Researcher: How does the starting design, a 66-residue minibinder, sit on the staphylococcal RNA polymerase sigma factor SigS?

Target: MTISIELQKQQQLIHKLLKRYKITYNYDEYFQILFIHLWQLLVNYNPQHSNSLESYLYIRLRFHLIDQFRSKHLKYHFVDINLCHLEAPNNFSSIEASILYTQFSNQLSHKEQQWFLLSLQGYKQYEIANIMQLSLSTIKNYKKAVQVKYSNYFKI

Starting design: MTKKEKRKERKRRRFARKMREKIREKREKLDYLLSNPGNSSDSDAIEFAMEFAFLLAKYRIWEILL

The predicted pose of the binder on its target:
């Protein structure tokens, strides 16, 4: 197996994966991380392992990408996804959700990120104002700014 | 609240209602896929669960902005 040729052929899997997971912030960084892992997978690939090479690579790359968000999942594990009106399945993983929270959060200023995390935890606006030691008016302005960024990010 | 702000809020609430309906529909399909253990389309269930997770996260962010 010529590694450099196979790397060039298989790197399209990385683009497919990053697009599937809606990665737009730090795209080049995640591409580099997955490219290094793709190289490692190809170097360590046993050709006598009779499974489809493309399927094998995609599954391993997917797992590696999700691992990049495990620490971010811990940050968002307080988010109540057992919404009374949505009822998520019991075995439902929120790692994929944490990818979206992370990608969206990177569009926010530092103070907006603080507001966002507290809001996701269920704090009311006056409670957030107290925690952040800011006026309620300032907190409401952060909420309005995040509304605008939401509309721009999701093109609504 | 101004008239313009009230109109924007109604549009946001209407958008949230549409997302909840879409989430309910996808939840029902995910429950079906997970409840059929002999189904050979386990990869389809995984991909659908990912799409569902993204929709839930998008809705959750919208909800805190209401």
């Amino acid at each position: 197996m010529t590694i450099s040729i196979e790397l060039q052929k298989q790197q399209q899997l990385i683009h497919k994966l990053l697009k599937r997971y809606k990665i737009t912030y730090n795209y080049d960084e995640y591409f580099q991380i997955l490219f290094i892992h793709l190289w490692q997978l190809l170097v360590n690939y046993n050709p006598q392992h009779s499974n489809s090479l493309e399927s094998y690579l995609y599954i391993r790359l997917r797992f590696h990408l999700i691992d990049q968000f495990r620490s971010k999942h811990l940050k968002y594990h307080f988010v109540d996804i057992n919404l009374c009106h949505l009822e998520a399945p019991n075995n439902f993983s929120s790692i994929e959700a944490s990818i979206l929270y992370t990608q969206f959060s990177n569009q926010l200023s530092h103070k907006e990120q603080q507001w966002f995390l507290l809001s996701l935890q269920g704090y009311k606006q006056y409670e957030i104002a107290n925690i952040m030691q800011l006026s309620l008016s300032t907190i409401k302005n952060y909420k309005k700014a995040v509304q605008v960024k939401y509309s721009n990010y999701f093109k609504i | 609240m101004t008239k313009k702000e009230k109109r924007k809020e109604r549009k946001r609430r209407r958008f949230a209602r549409k997302m909840r309906e879409k989430i309910r529909e996808k939840r029902e399909k995910l429950d079906y896929l997970l409840s059929n253990p002999g189904n050979s389309s386990d990869s389809d269930a995984i991909e659908f669960a990912m799409e569902f997770a993204f929709l839930l996260a998008k809705y959750r962010i919208w909800e805190i902005l209401l």

Modeller: Its second helix makes most of the contacts, running from target Arg20, past Phe92 and Tyr101, to the surface around Trp115 and Tyr150. The first helix adds a few. All structures and outcomes here are computed predictions, plausible but untested by experiment.

Researcher: What does Leu65→Met do? The leucine lies against target Trp115, Val146, Gln147 and Tyr150, and its backbone hydrogen-bonds to Gln147.

Modeller: It is predicted to diminish binding. Methionine keeps the hydrogen bond but trades target Val146 for Phe116, and the binder shifts. Leucine's branched shape probably fits better.

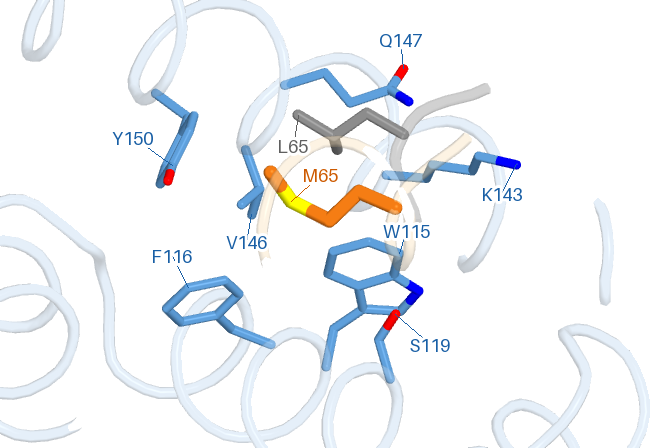
Leu65→Met near target Trp115, Phe116 and Tyr150, with the old side chain gray, the new one orange and target residues blue. Only one of the repeated predictions is pictured each time, with dashes for its possible hydrogen bonds; the discussion ignores those that don't recur across predictions.

Researcher: And Trp62→Thr, where the tryptophan touches target Tyr150 and Ile156?

Modeller: The mutant is far less likely to bind, by the model, and has no reliable placement. Threonine may be too small and polar to cover that hydrophobic patch.

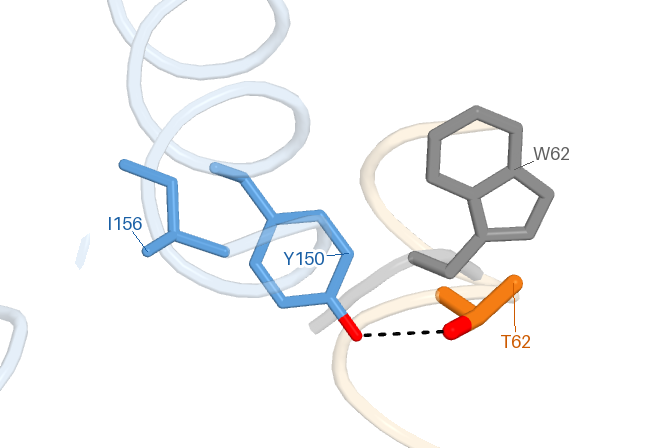
Trp62→Thr beside target Tyr150 and Ile156.

Researcher: Binder Arg60 rests on target Leu83 and Tyr101 and hydrogen-bonds to the Leu120 backbone. What about Arg60→Phe?

Modeller: It underperforms badly in silico, leaving the binding mode uncertain. Phenylalanine cannot donate that hydrogen bond, a plausible cause.

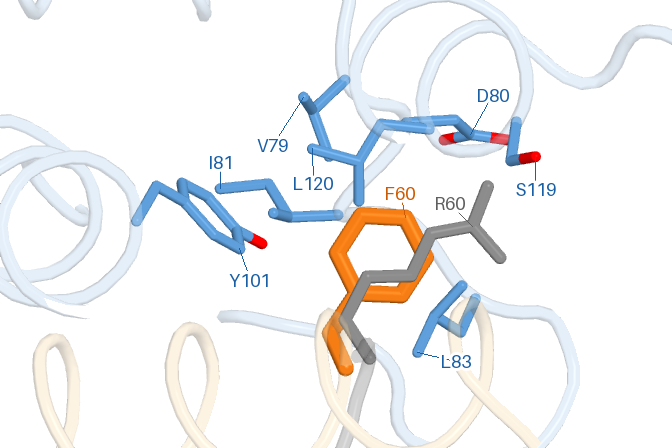
Arg60→Phe overlaid on the earlier pose, near target Leu83, Tyr101 and Leu120.

Researcher: What about Arg20→Ile + Arg60→Leu? The binder's own Arg20, on the first helix, only grazes target Leu86.

Modeller: Predicted binding falls sharply, and no dependable arrangement emerges. The changes are not separated, but the loss of binder Arg60 is the likelier cause, since leucine also lacks its donor group.

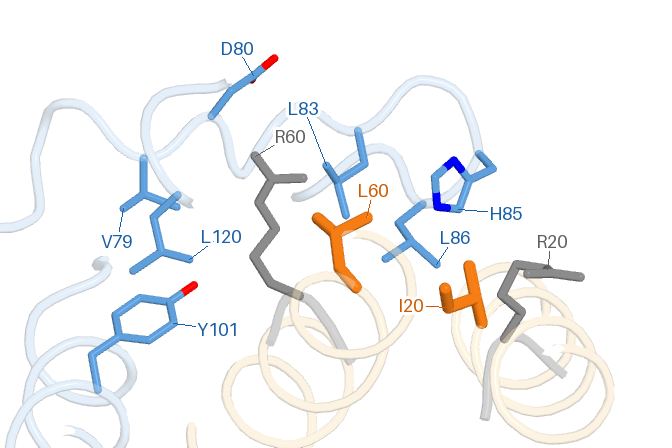
Arg20→Ile + Arg60→Leu overlaid on the earlier pose, near target Leu86, Tyr101 and Leu120.

Researcher: How does Ala49→Ser + Ile61→Phe fare? The alanine brushes target Phe92, while the isoleucine sits among Tyr101, Phe104, Phe116 and Tyr150.

Modeller: The modelled interaction gets weaker. The serine has no lasting contact, and the new ring gains target Leu100 and Leu120 but loses Phe104. The binder shifts, and its Ile64 leaves target Trp115 and Phe116, suggesting that the ring is too bulky for this aromatic cluster.

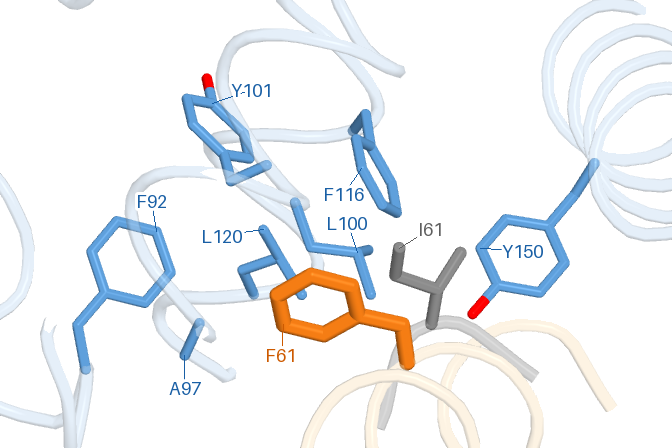
Ile61→Phe among target Leu100, Tyr101, Phe116 and Tyr150.

Researcher: And Phe54→Leu + Trp62→Phe? Binder Phe54 touches target Tyr21, Lys22 and Glu96, and the tryptophan covers Tyr150 and Ile156.

Modeller: This pair is predicted to boost binding and becomes the running best. The leucine keeps target Tyr21 and Glu96, the new phenylalanine keeps Tyr150, and binder Ala49 settles against target Phe92. Smaller hydrophobic side chains may seat the helix more easily, though neither change can be credited alone.

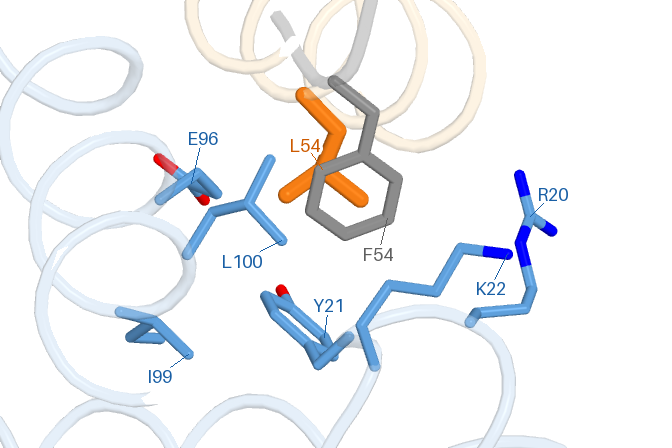
Phe54→Leu near target Tyr21, Lys22 and Glu96.

Researcher: From there, what does Leu54→Ile + Leu65→Ile do? The first leucine meets target Tyr21 and Glu96, the second the pocket by Trp115.

Modeller: It underperforms the running best in silico. Binder Ile65 keeps the same partners, but Ile54 only skims target Arg20, Tyr21, Glu96 and Leu100. Branching next to the backbone may shorten the reach or suit the helix less well.

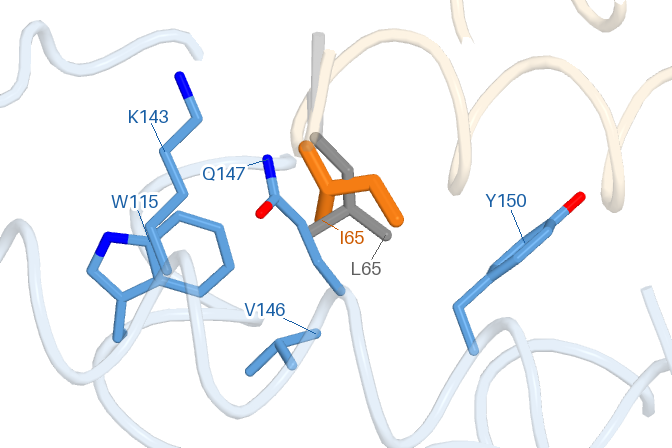
Leu65→Ile among target Trp115, Val146, Gln147 and Tyr150.

Researcher: The binder's terminal Leu66 makes a backbone hydrogen bond to target Lys143. What happens with Leu66→Phe?

Modeller: The modelled interaction gets stronger, so this change joins the running best. The hydrogen bond goes, but the ring lies against target Gln147 and Tyr150, probably burying more surface. Binder Phe15, Leu56 and Tyr59 gain target Tyr150, Ala88 and Leu86 respectively, while binder Ile64 loses target Trp115.

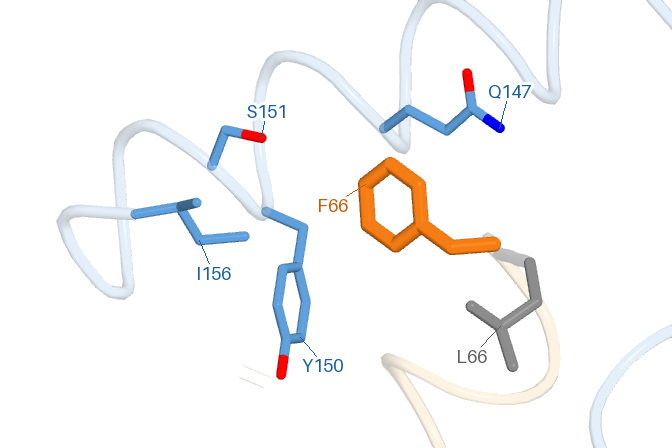
Leu66→Phe beside target Gln147 and Tyr150.

Researcher: What about Arg12→Lys + Leu65→Phe? The arginine just reaches target Ile156, and the leucine still sits between Trp115 and Tyr150.

Modeller: By the model, binding is much less likely, with no trustworthy pose. The lysine change is mild and peripheral, so crowding by the ring is the more plausible explanation.

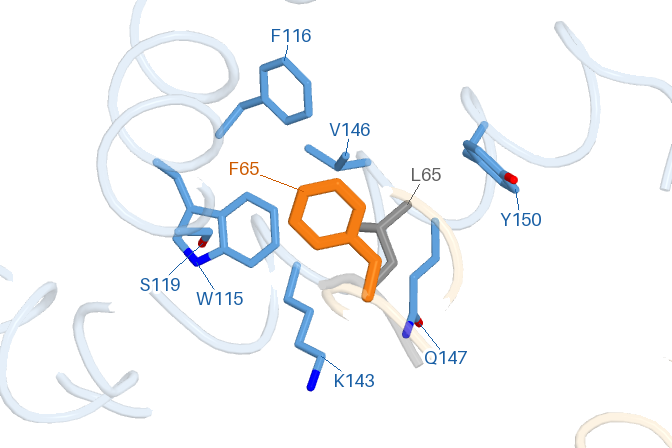
Leu65→Phe among target Trp115, Val146 and Tyr150.

Researcher: And Thr2→Ser + Phe52→Leu? The threonine has no regular partner, and the phenylalanine leans on target Phe92.

Modeller: Predicted binding is about unchanged, and the running best stays. Neither new residue holds a contact. The binder shifts, loosening from target Leu86, Ala88 and Phe92, while its Phe66 gains target Ile156. The ring at binder position 52 appears dispensable.

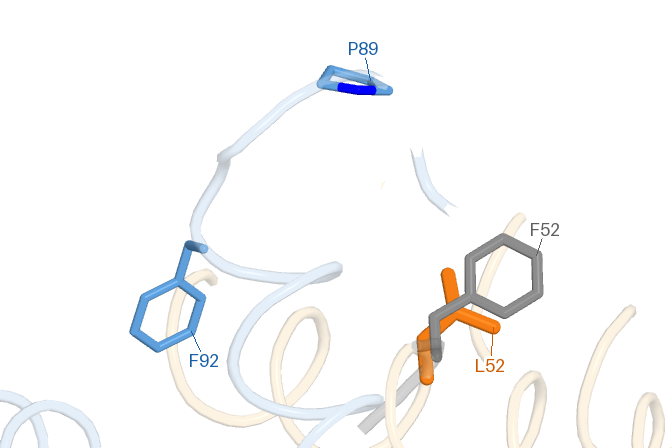
Phe52→Leu near target Pro89 and Phe92.

Researcher: Binder Glu51 forms a salt bridge with target Arg20, and binder Arg60 bonds to the target's Leu120 backbone. What does Glu51→Leu + Arg60→Leu do?

Modeller: It is predicted to diminish binding greatly. Binder Leu51 still touches target Arg20, without the charge pairing, and binder Leu60 reaches only target Ile81. Binder Phe15, Ile61 and Ile64 also lose contacts. Hydrophobic packing seems a poor substitute for one or both polar links.

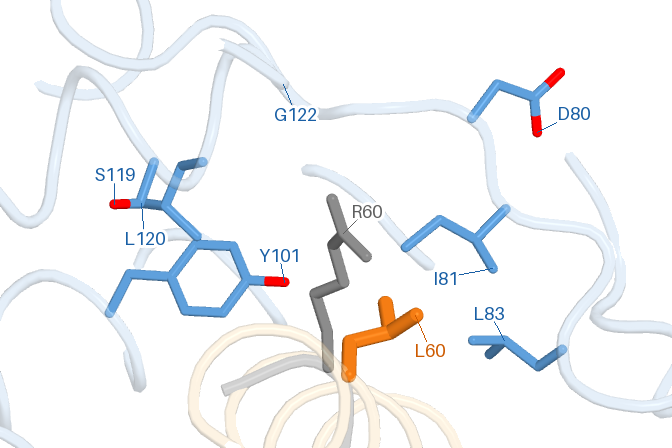
Arg60→Leu near target Ile81, Leu83, Tyr101 and Leu120.

Researcher: How about Phe15→Val + Ala57→Phe? The phenylalanine touches target Tyr150 and Ile156, and the alanine faces Ala97, Leu100 and Tyr101.

Modeller: The modelled interaction gets much weaker. Valine scarcely reaches target Ile156, while the new ring meets Leu100, Tyr101, Phe104 and Phe154. The binder moves, its Arg60 loses the hydrogen bond, and its Ile61 leaves target Tyr101 and Phe104. The ring may wedge the helix out of place.

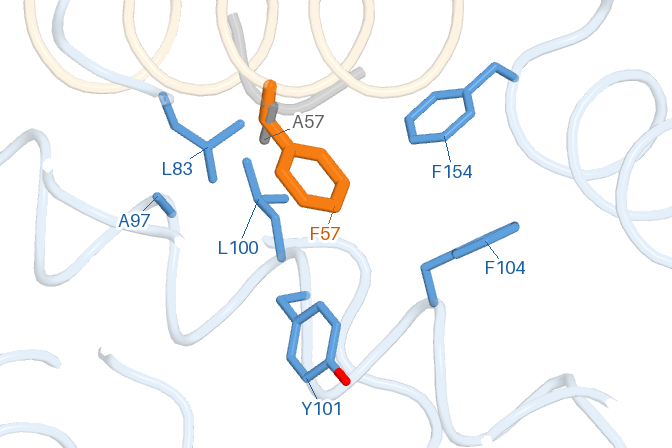
Ala57→Phe among target Leu100, Tyr101, Phe104 and Phe154.

Researcher: And Leu56→Val + Phe62→Ile, whose old side chains touch target Ala88 and Tyr150 respectively?

Modeller: The mutant underperforms severely in silico and cannot be placed with confidence. Losing the aromatic partner for target Tyr150 may matter, as may adding two beta-branched residues to the helix.

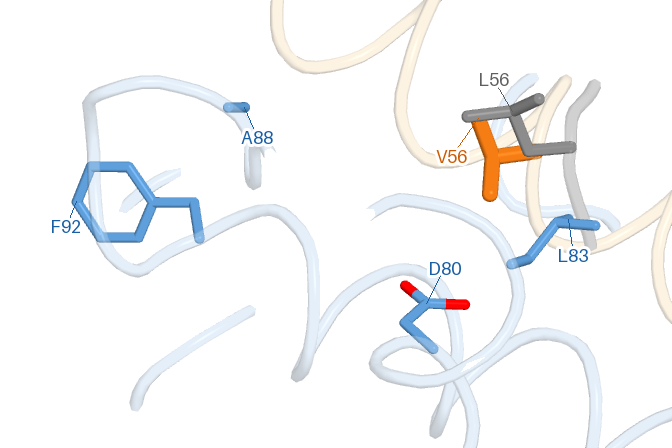
Leu56→Val near target Leu83, Ala88 and Phe92.

Researcher: What does Ala49→Ser + Leu65→His do? The alanine now rests on target Phe92, and the leucine on Trp115, Val146, Gln147 and Tyr150.

Modeller: Expected binding drops steeply, with no clear docking position. Both changes put polar groups against largely hydrophobic surfaces, where shedding water is probably costly.

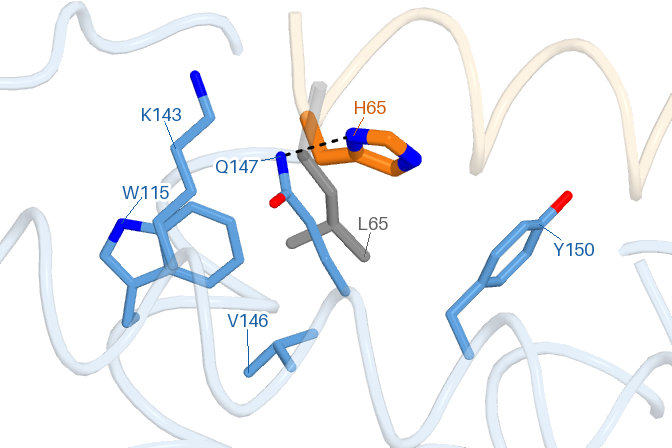
Leu65→His among target Trp115, Val146, Gln147 and Tyr150.

Researcher: What about Phe62→Met alone, at the contact with target Tyr150?

Modeller: It is far less likely to bind, by the model. Methionine still touches that tyrosine, and binder Glu47 gains a salt bridge with target Arg62, but binder Tyr59 and Arg60 lose target Leu86 and Leu83 respectively. These contacts hardly explain so large a drop; a flat, rigid ring may be needed.

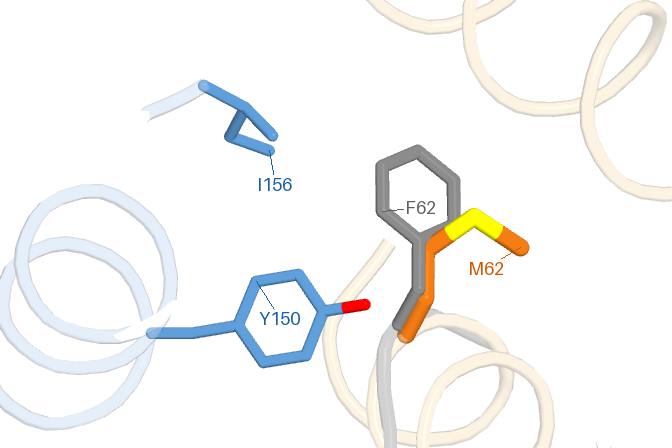
Phe62→Met beside target Tyr150 and Ile156.

Researcher: And Ala57→Gly + Lys58→Arg? The alanine meets target Ala97, Leu100 and Tyr101. The lysine touches target Phe154 and hydrogen-bonds through its backbone to Tyr150.

Modeller: The pair is predicted to diminish binding sharply. Arginine keeps those contacts and adds a hydrogen bond to the target's Phe154 backbone, but glycine hardly reaches the alanine's partners. Glycine is the likelier cause, as it removes packing and tends to destabilize helices.

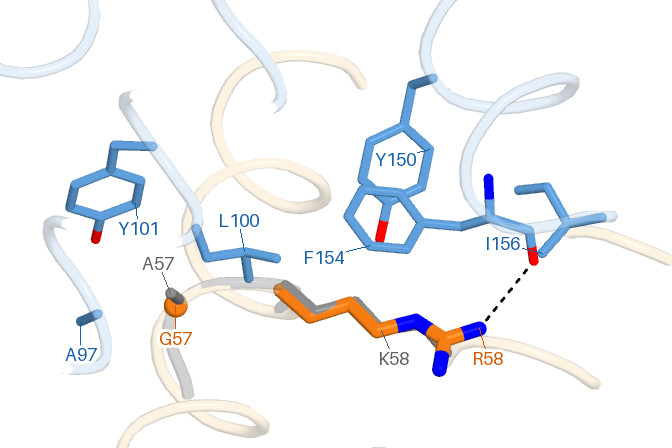
Ala57→Gly + Lys58→Arg near target Ala97, Tyr101, Tyr150 and Phe154.

Researcher: How does Glu47→Asn + Leu65→Arg fare? The glutamate pairs with target Arg20, and the leucine occupies the Trp115 pocket.

Modeller: The modelled interaction gets far weaker, and the pose is unresolved. Removing a salt bridge and putting a charge into a hydrophobic pocket near target Lys143 could both contribute.

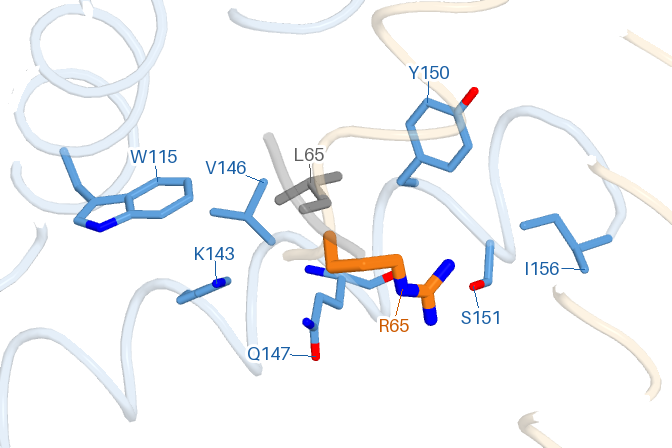
Leu65→Arg overlaid on the earlier pose, near target Trp115, Lys143 and Tyr150.

Researcher: What about Tyr59→Asp, where the tyrosine lies against target Leu86?

Modeller: It performs about equally in silico and is not carried forward. Aspartate makes no lasting contact. Binder Phe15 and Met50 gain target Phe154 and Arg62, perhaps offsetting contacts lost by binder Leu56 and Ile64.

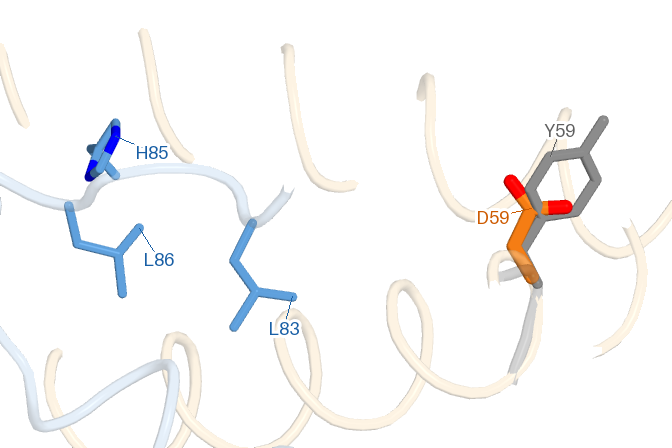
Tyr59→Asp near target Leu83, His85 and Leu86.

Researcher: Which design comes out best overall?

Modeller: The one carrying Phe54→Leu + Trp62→Phe + Leu66→Phe. It far outperforms the start in silico, and its interface is confidently predicted.

Final design: MTKKEKRKERKRRRFARKMREKIREKREKLDYLLSNPGNSSDSDAIEFAMEFALLLAKYRIFEILF

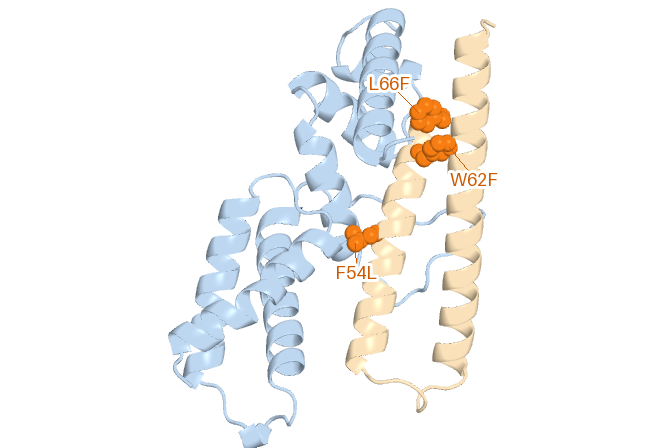
The final complex, with the target pale blue, the binder pale orange and the side chains that differ from the start as orange spheres.

Researcher: So what does this target want from a binder?

Modeller: The predictions favor a helix with a closely fitted hydrophobic face. On the binder, that means a small Ala57 against target Ala97, Leu100 and Tyr101, Ile61 in the aromatic cluster, and Leu65 in the pocket by target Trp115. They favor phenylalanines at binder positions 62 and 66 around target Tyr150, with leucine accepted at 54.

They also favor keeping the polar links: binder Arg60 to the target's Leu120 backbone, and binder Glu47 and Glu51 to target Arg20. The evidence for those glutamates, and for binder positions 54, 57 and 61, comes only from paired changes.

Binder positions 52 and 59 look tolerant. By the model, the things to avoid are glycine or a bulky ring at 57, a ring at 61, a non-aromatic residue at 62, and replacing Arg60 or Leu65.